# A nanobody against a phage gp6-like head-tail connector protein

The starting design is a nanobody that lies across a mostly helical face of a phage gp6-like head-tail connector protein from Ligilactobacillus agilis. All the structures and binding outcomes here come from a model, and none has been measured.

Target: MVTVEDLKNSLRIDNVEDDKLIQTFINSAESYIKSAVGKQADSLENDDRYKVAVIFLAGMYYQKRAETEVKIPYQIRSIIGQLQAEYQ

Starting nanobody: QVQLQESGGGLVQPGGSLRLSCAASGSSVSRSAVGWYRQAPGKQREPVAISASSSITMYAEPVKGRFTISRDNAQNKVYLQMNSLKPEDTAVYYCWLYDYRLSEDSWGQGTQVTVSS

Modelled complex:
Amino acid sequence: MVTVEDLKNSLRIDNVEDDKLIQTFINSAESYIKSAVGKQADSLENDDRYKVAVIFLAGMYYQKRAETEVKIPYQIRSIIGQLQAEYQ
Amino acid sequence: QVQLQESGGGLVQPGGSLRLSCAASGSSVSRSAVGWYRQAPGKQREPVAISASSSITMYAEPVKGRFTISRDNAQNKVYLQMNSLKPEDTAVYYCWLYDYRLSEDSWGQGTQVTVSS
Repeated sequence: MVTVEDLKNSLRIDNVEDDKLIQTFINSAESYIKSAVGKQADSLENDDRYKVAVIFLAGMYYQKRAETEVKIPYQIRSIIGQLQAEYQ
Repeated sequence: QVQLQESGGGLVQPGGSLRLSCAASGSSVSRSAVGWYRQAPGKQREPVAISASSSITMYAEPVKGRFTISRDNAQNKVYLQMNSLKPEDTAVYYCWLYDYRLSEDSWGQGTQVTVSS
């Protein structure tokens, strides 16, 4: 399970001001990846590839939160592809 | 401007080991996601090992237990220790860095690893 503290450690955030917003971005990233993977998405919670993808995507949402468009980068798509192949 | 330089590739026999090194400049390894990708001839570039932070790391299934990614924050370097190498590990290996503050990624030029009798 990816936590607010996991994302804060990745981004080197050392305060609590954005904790609620960070949790929202984690939830959005989890929802996106689980939807892309499909039927066995609940089995993802302990997969390290899933955790890395969530951290990347949520971190990207956080850093780009003032922008009108956020594209999913190749690195996230490549990890999602591996998960889709394994968790059919 | 972020620059990545790989080294340590070469020709090795099956069962052998190599350690790849990646020197970064223009960004800090300590506040970045770092990783190694590989591309075999005729195939797409694929992730091998990614360290999203000091505590969250993934490996591709074919390399789990054989490869280890690590960081040296003081030297601003990333490593890939590759043990028990197999012919199917033959590829160009690319260092990758995503700077969380800049929201940019960077790639090295690649280093060839060839595993052959």

Numbering runs sequentially along each chain, not by an antibody scheme. In CDR2, the binder's I50, A52, I56 and M58 surround the target's V52. In CDR3, W96 and Y98 meet the target's F56, and Y100 reaches its S10, L11 and Q63. The binder's R31 rests against the target's R12, while framework residues Y37, R45 and P47 cover the target's Y74, Q75, S78 and Q82.

Each trial makes substitutions in the template, meaning the best design so far, and is compared with it.

## Around the target's R12 and V52

What happens with S to D at position 54 and T to A at position 57? The binder's S54 has no steady partner, and T57 only grazes the target's D48 and V52. Predicted binding is stronger, and this becomes the template. D54 forms a salt bridge with the target's R12 and a backbone hydrogen bond to its N9, while A57 stays peripheral. The charge pairing looks sensible, but either substitution could be responsible.

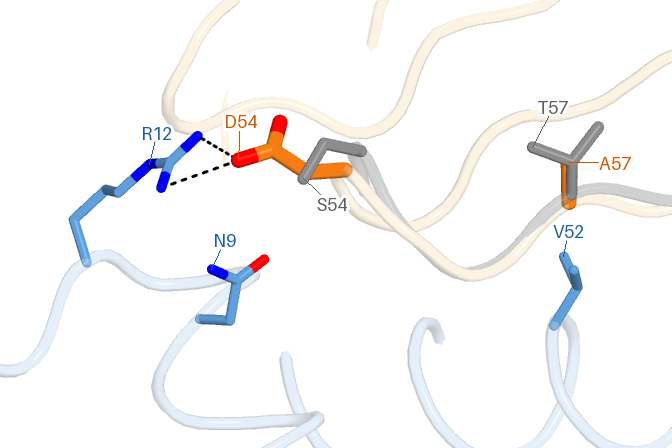
S to D at position 54 and T to A at position 57 near the target's N9, R12 and V52, with old side chains gray, new ones orange and target residues blue. Dashes in these pictures mark polar contacts in a single prediction; a bond that most other predictions lack is treated as absent in the text.

How does the design respond to S to G at position 30 and I to V at position 56? The binder's S30 makes a backbone hydrogen bond to the target's R12, and I56 touches its D6 and I55. The pair is predicted to be harmless but no help, so the template stays. G30 keeps the bond, which needs no side chain, and V56 settles against the target's K51, V52 and I55.

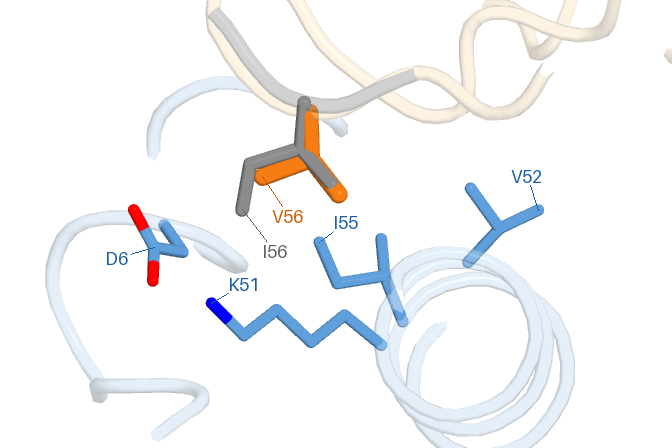
I to V at position 56, with the target's D6, K51, V52 and I55.

What if S to G at position 30 comes with Y to L at position 98? The binder's S30 bonds to the target's R12, and Y98 lies against its F56 and M60. Predicted binding is weaker. L98 only brushes the target's P73, G30 loses its bond, and several framework contacts go. Since G30 was tolerated before, leucine's departure from F56 is the likelier cause, though it is not tested alone.

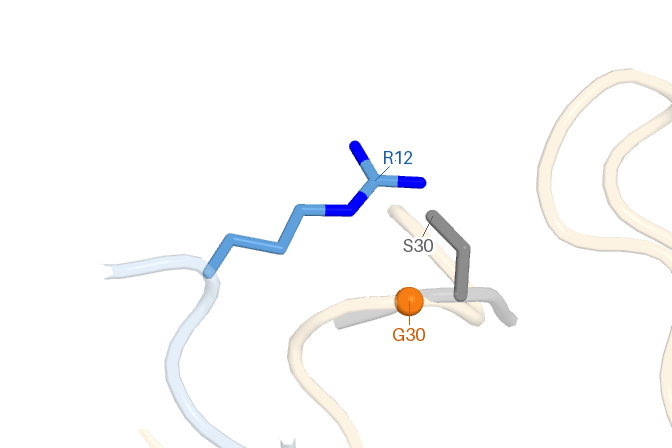
S to G at position 30, beside the target's R12.

## The helical face under CDR2 and CDR3

What does Y to F at position 100 do? The binder's Y100 sits against the target's L11, F56 and G59. The substitution is predicted to improve binding and is carried forward. F100 keeps the same neighbors, and the binder's D54 draws closer to the target's N9. This largely nonpolar spot may suit a ring with no hydroxyl to satisfy.

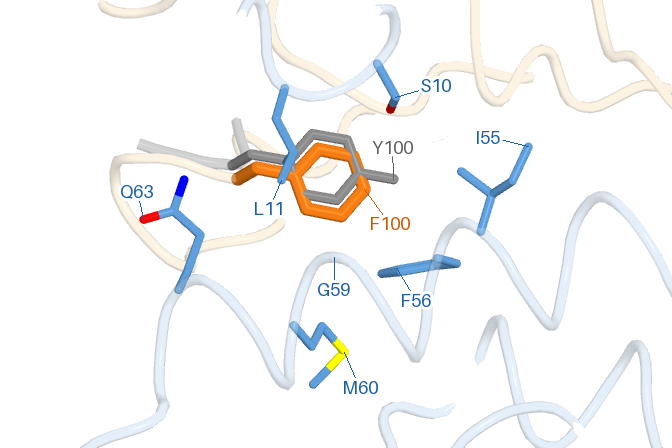
Y to F at position 100, among target residues including L11, F56 and G59.

How does A to L at position 57 fare? The binder's A57 is only loosely near the target's D48 and V52. The change is computed to be unfavorable and is dropped. L57 makes no firmer contact, so it may add greasy bulk without burying it, but the contacts give no clear explanation.

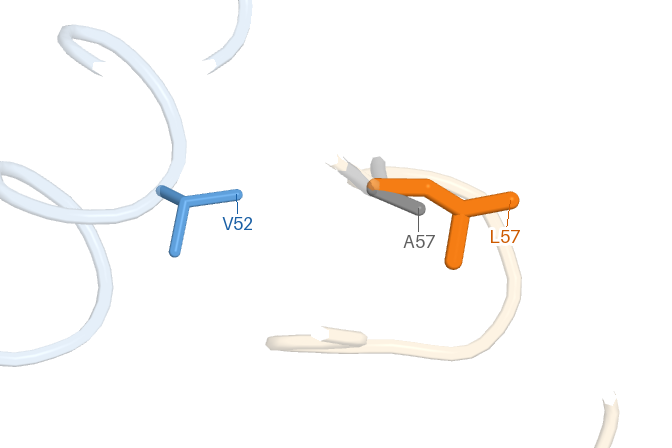
A to L at position 57, near the target's V52.

What comes of S to I at position 32 with F to Y at position 100? The binder's S32 skims the target's S10, and F100 meets its L11, F56 and G59. Predicted binding is about the same, and the template stands. I32 remains marginal, and Y100 also reaches the target's M60 and Q63, but the binder's Y37 and R45 lose contacts around the target's Y74. Gains and losses may cancel.

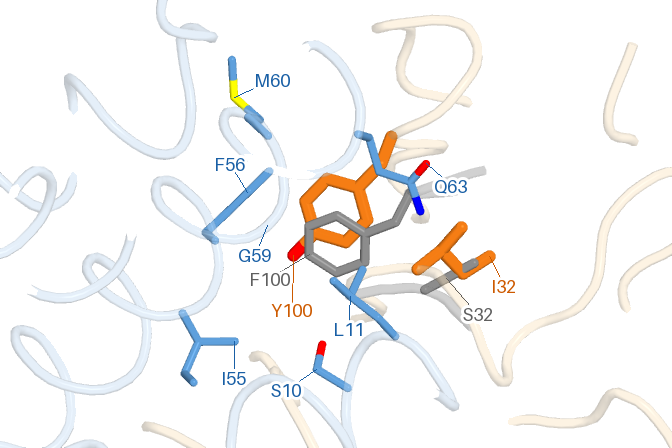
F to Y at position 100 and S to I at position 32, with target residues including S10, L11 and F56.

What is the effect of A to V at position 52? The binder's A52 touches the target's V52 and I55 and makes a backbone hydrogen bond to its S10. By the model, the variant is more likely to bind, and it becomes the template. Valine keeps those contacts, although the binder's D54 loses its bonds to the target's N9. Two extra methyl groups probably fill this hydrophobic patch more snugly.

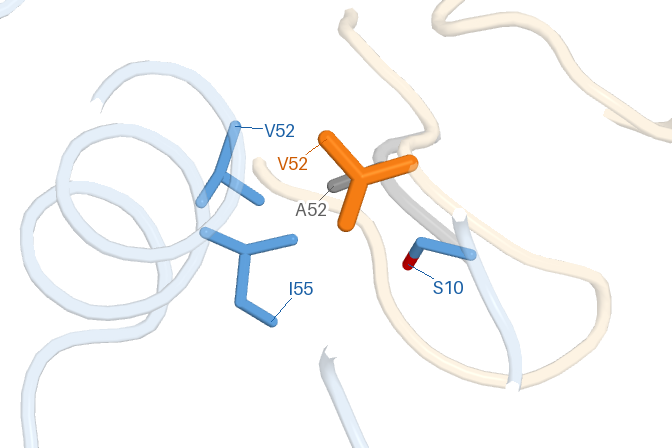
A to V at position 52, with the target's S10, V52 and I55.

What about W to Q at position 96? The binder's W96 rests on the target's F56 and Q75. This is predicted to be helpful, and Q96 is kept. It touches only Q75 of that pair, while the binder's A33 and V52 now reach the target's F56. Removing the bulky ring may let these neighbors close in, and an amide suits a glutamine partner.

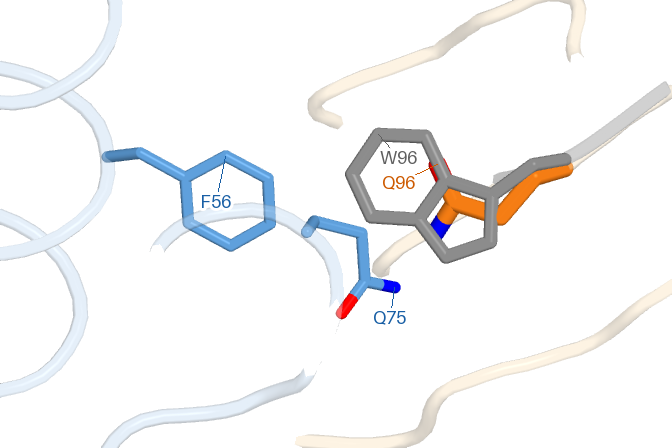
W to Q at position 96, beside the target's F56 and Q75.

In this setting, what does V to A at position 52 do? The binder's V52 contacts the target's S10, V52, I55 and F56. The substitution is predicted to impair binding, so valine stays. Alanine no longer reaches F56, and the binder's I56 loses the target's K51. Both comparisons at this position suggest that valine fills space alanine leaves empty.

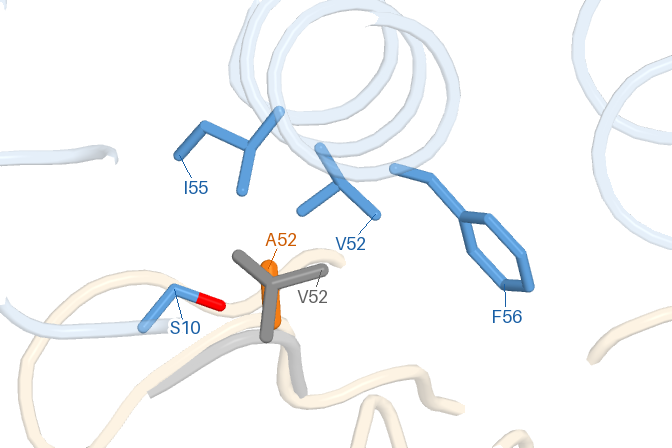
V to A at position 52, with the target's S10, V52, I55 and F56.

## CDR3 between the target's F56 and Q75

What follows from Y to N at position 98 and D to E at position 105? The binder's Y98 touches the target's F56 and M60, and D105 hydrogen-bonds to its Q75. Predicted binding is essentially unchanged, and neither is kept. N98 holds F56 but not M60, E105 preserves the bond, and the binder's D99 gains a backbone bond to the target's Q63. A ring at position 98 seems dispensable.

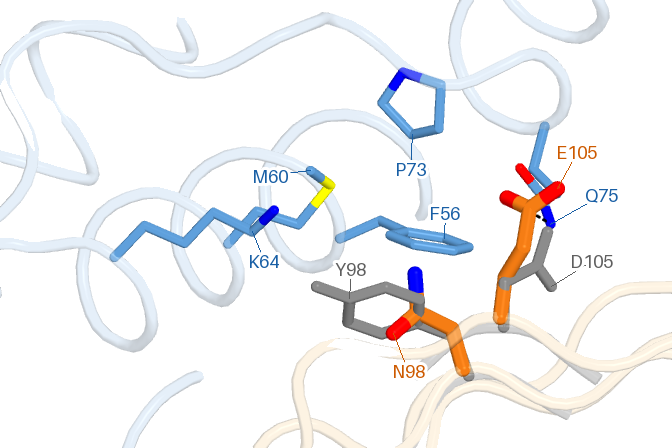
Y to N at position 98 and D to E at position 105, with target residues including F56, M60 and Q75.

What happens with D to H at position 105, where the binder's D105 bonds to the target's Q75? The change is computed to be neutral, leaving the template as it is. H105 makes the same bond and also leans on the target's P73. Hydrogen bonding here apparently needs no negative charge.

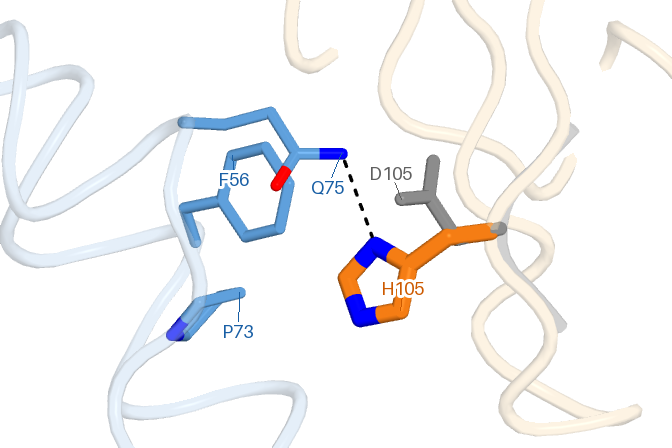
D to H at position 105, with the target's F56, P73 and Q75.

How does Y to K at position 98 compare, given that the binder's Y98 meets the target's F56 and M60? It is predicted to be harmful and is set aside. K98 keeps F56 and bonds to the target's Q63, but the binder's V52 loses F56 and D54 loses its salt bridge. A long, positive side chain may sit poorly here and unsettle contacts further away.

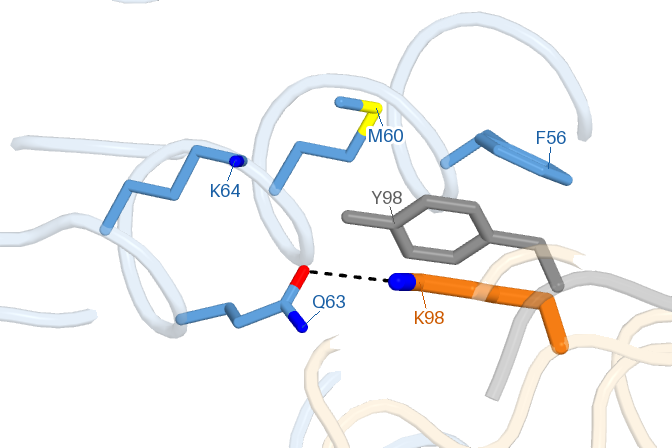
Y to K at position 98, with the target's F56, M60, Q63 and K64.

## CDR2 along the target's helices

What results from V to I at position 52, S to R at position 53 and R to S at position 101? The binder's V52 is nestled against the target's V52, I55 and F56, while S53 and R101 just graze its S10 and Q63, respectively. Predicted binding is far weaker, and all are discarded. The model cannot place the binder reliably. Crowding in CDR2 is plausible, but no single substitution can be blamed.

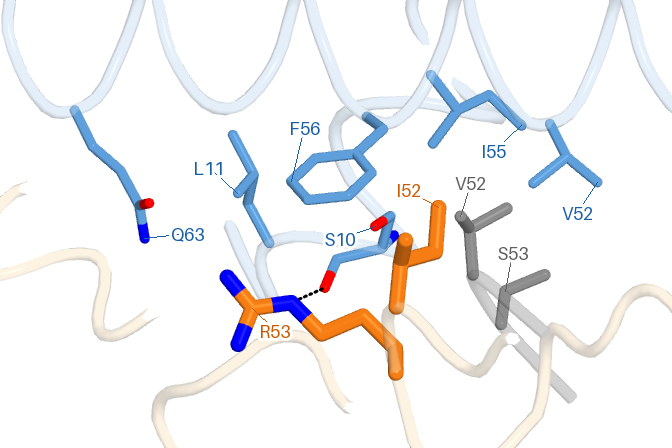
V to I at position 52 and S to R at position 53, with target residues including S10, V52, I55 and F56.

What of I to Y at position 56 with M to R at position 58? The binder's I56 touches the target's D6, K51 and I55, and M58 lies among its D48, R49, V52 and I79. By the model, this design is much less likely to bind, and the template stays. No dependable binding arrangement emerges. Tyrosine may be too large, or arginine may bring unwelcome charge near the target's R49.

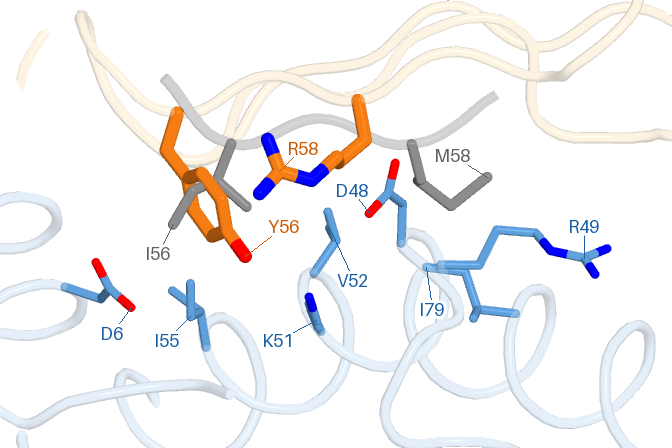
I to Y at position 56 and M to R at position 58, with target residues including R49, K51, V52 and I79.

What do R to N at position 31 and M to L at position 58 bring? The binder's R31 lightly touches the target's S10 and R12, and M58 contacts its D48, R49, V52 and I79. The pair is computed to be strongly unfavorable and is dropped. N31 has no steady partner. L58 keeps methionine's neighbors, but the binder shifts and loses backbone bonds to the target's R12 and Y74. Branched leucine may fit less well than flexible methionine, though losing R31 could also matter.

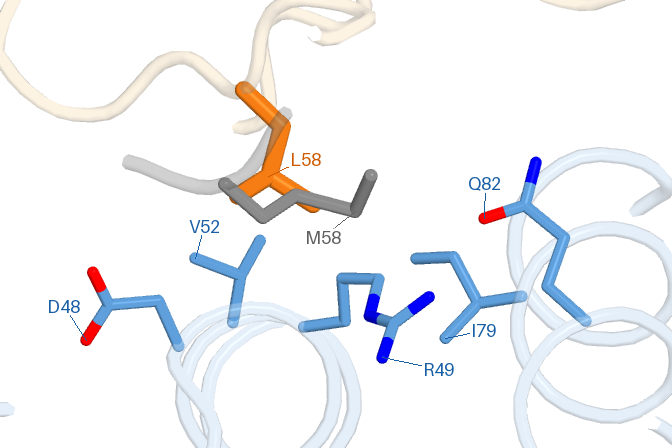
M to L at position 58, with the target's D48, R49, V52, I79 and Q82.

What does Y to W at position 59 do, where the binder's Y59 only skims the target's R49? Predicted binding is weaker, so tyrosine remains. W59 is just as peripheral, and the contacts do not explain the loss.

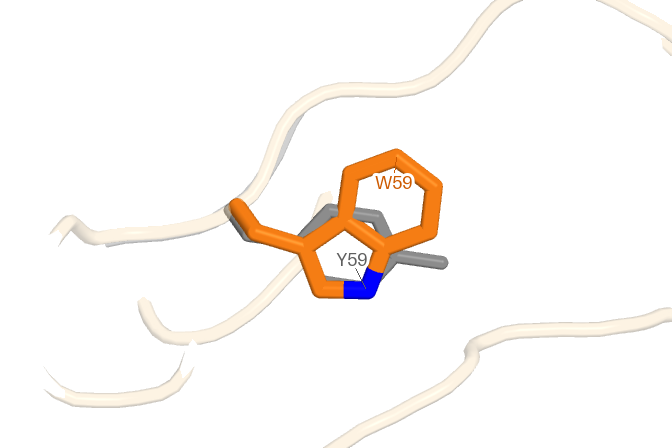
Y to W at position 59, with no target residue close enough to be drawn.

## From the target's R12 to its Q63

How do S to D at position 30 and F to V at position 100 fare? The binder's S30 has its backbone bond to the target's R12, and F100 covers its L11, F56 and G59. They are predicted to impair binding greatly, and neither is kept. D30 forms a salt bridge with R12, but V100 leaves all of the ring's partners for the target's M60 and Q63. The vacated patch is the likely cost, although D30 may contribute.

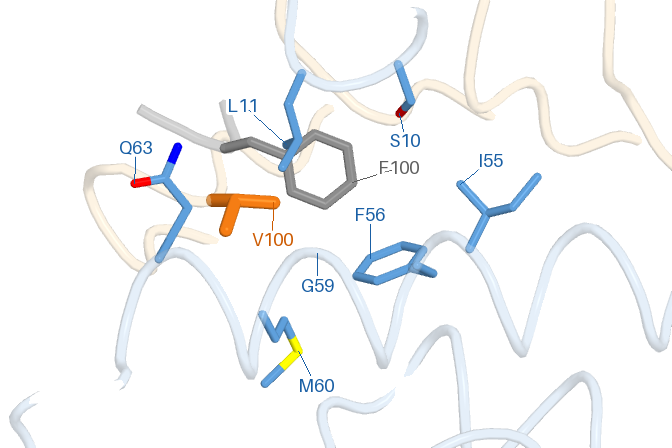
F to V at position 100, with target residues including L11, F56, G59, M60 and Q63.

What happens with D to S at position 54, where the binder's D54 pairs with the target's R12? Predicted binding hardly changes, and the template keeps D54. Serine has no steady contact, and the binder's S30 also loses its bond to R12. The salt bridge thus seems to add little in this template, perhaps because water competes for both charges.

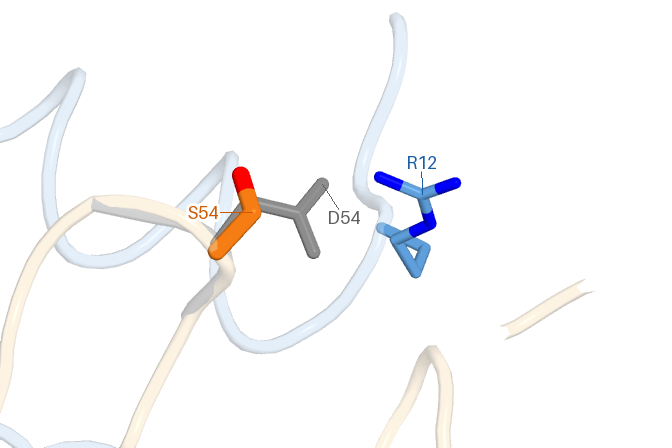
D to S at position 54, beside the target's R12.

What comes of S to A at position 30, Y to N at position 98 and L to E at position 102? The binder's S30 bonds to the target's R12, Y98 meets its F56 and M60, and L102 has no steady partner. Predicted binding is much stronger, and this becomes the template. A30 keeps the backbone bond, N98 retains F56, and E102 brushes the target's M60 and P73. The binder's F100 spreads onto the target's S10 and Q63, and R101 bonds to the backbone of Q63. CDR3 may be seating better, but the credit belongs to the set.

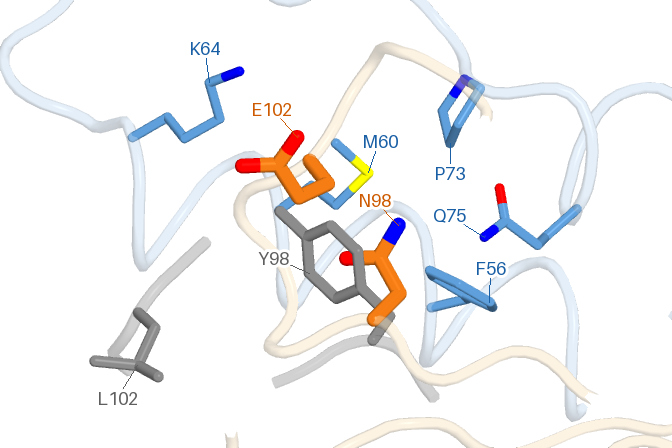
Y to N at position 98 and L to E at position 102, with target residues including F56, M60, K64 and P73.

## The whole interface

That design is the best overall, with a confidently modelled interface and far stronger predicted binding than the start. It carries A30, V52, D54, A57, Q96, N98, F100 and E102.

Final nanobody: QVQLQESGGGLVQPGGSLRLSCAASGSSVARSAVGWYRQAPGKQREPVAISVSDSIAMYAEPVKGRFTISRDNAQNKVYLQMNSLKPEDTAVYYCQLNDFRESEDSWGQGTQVTVSS

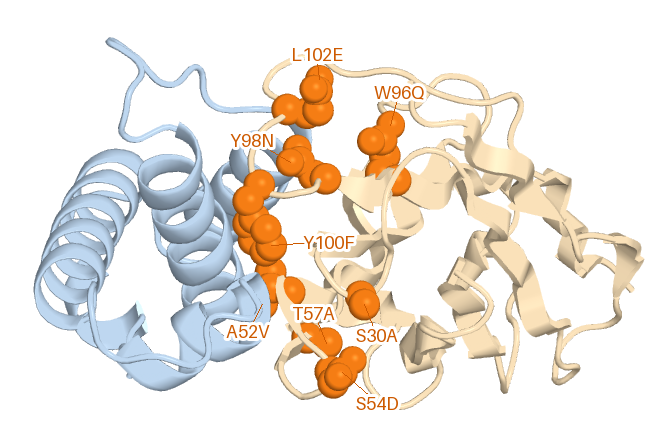
The final complex, with the target pale blue, the binder pale orange and side chains that differ from the start as orange spheres.

The predictions favor close nonpolar packing over the target's L11, V52, I55 and F56. On the binder, that means valine rather than alanine at position 52 and an aromatic ring, preferably phenylalanine, at 100. They also support keeping I50, M58 and isoleucine or valine at 56, along with framework residues Y37, R45 and P47 over the target's Y74 to Q82, although I50 and these framework residues are never varied.

Toward the target's Q75, the predictions favor glutamine over tryptophan at binder position 96 and accept several hydrogen-bonding side chains at 105. Position 98 takes tyrosine or asparagine against the target's F56. Salt bridges to the target's R12 appear optional.

The predictions argue against lysine at 98, leucine at 57 and tryptophan at 59. Less certainly, since these come only in combinations, they discourage leucine at 98, valine at 100, replacing M58 and crowding CDR2 with larger side chains.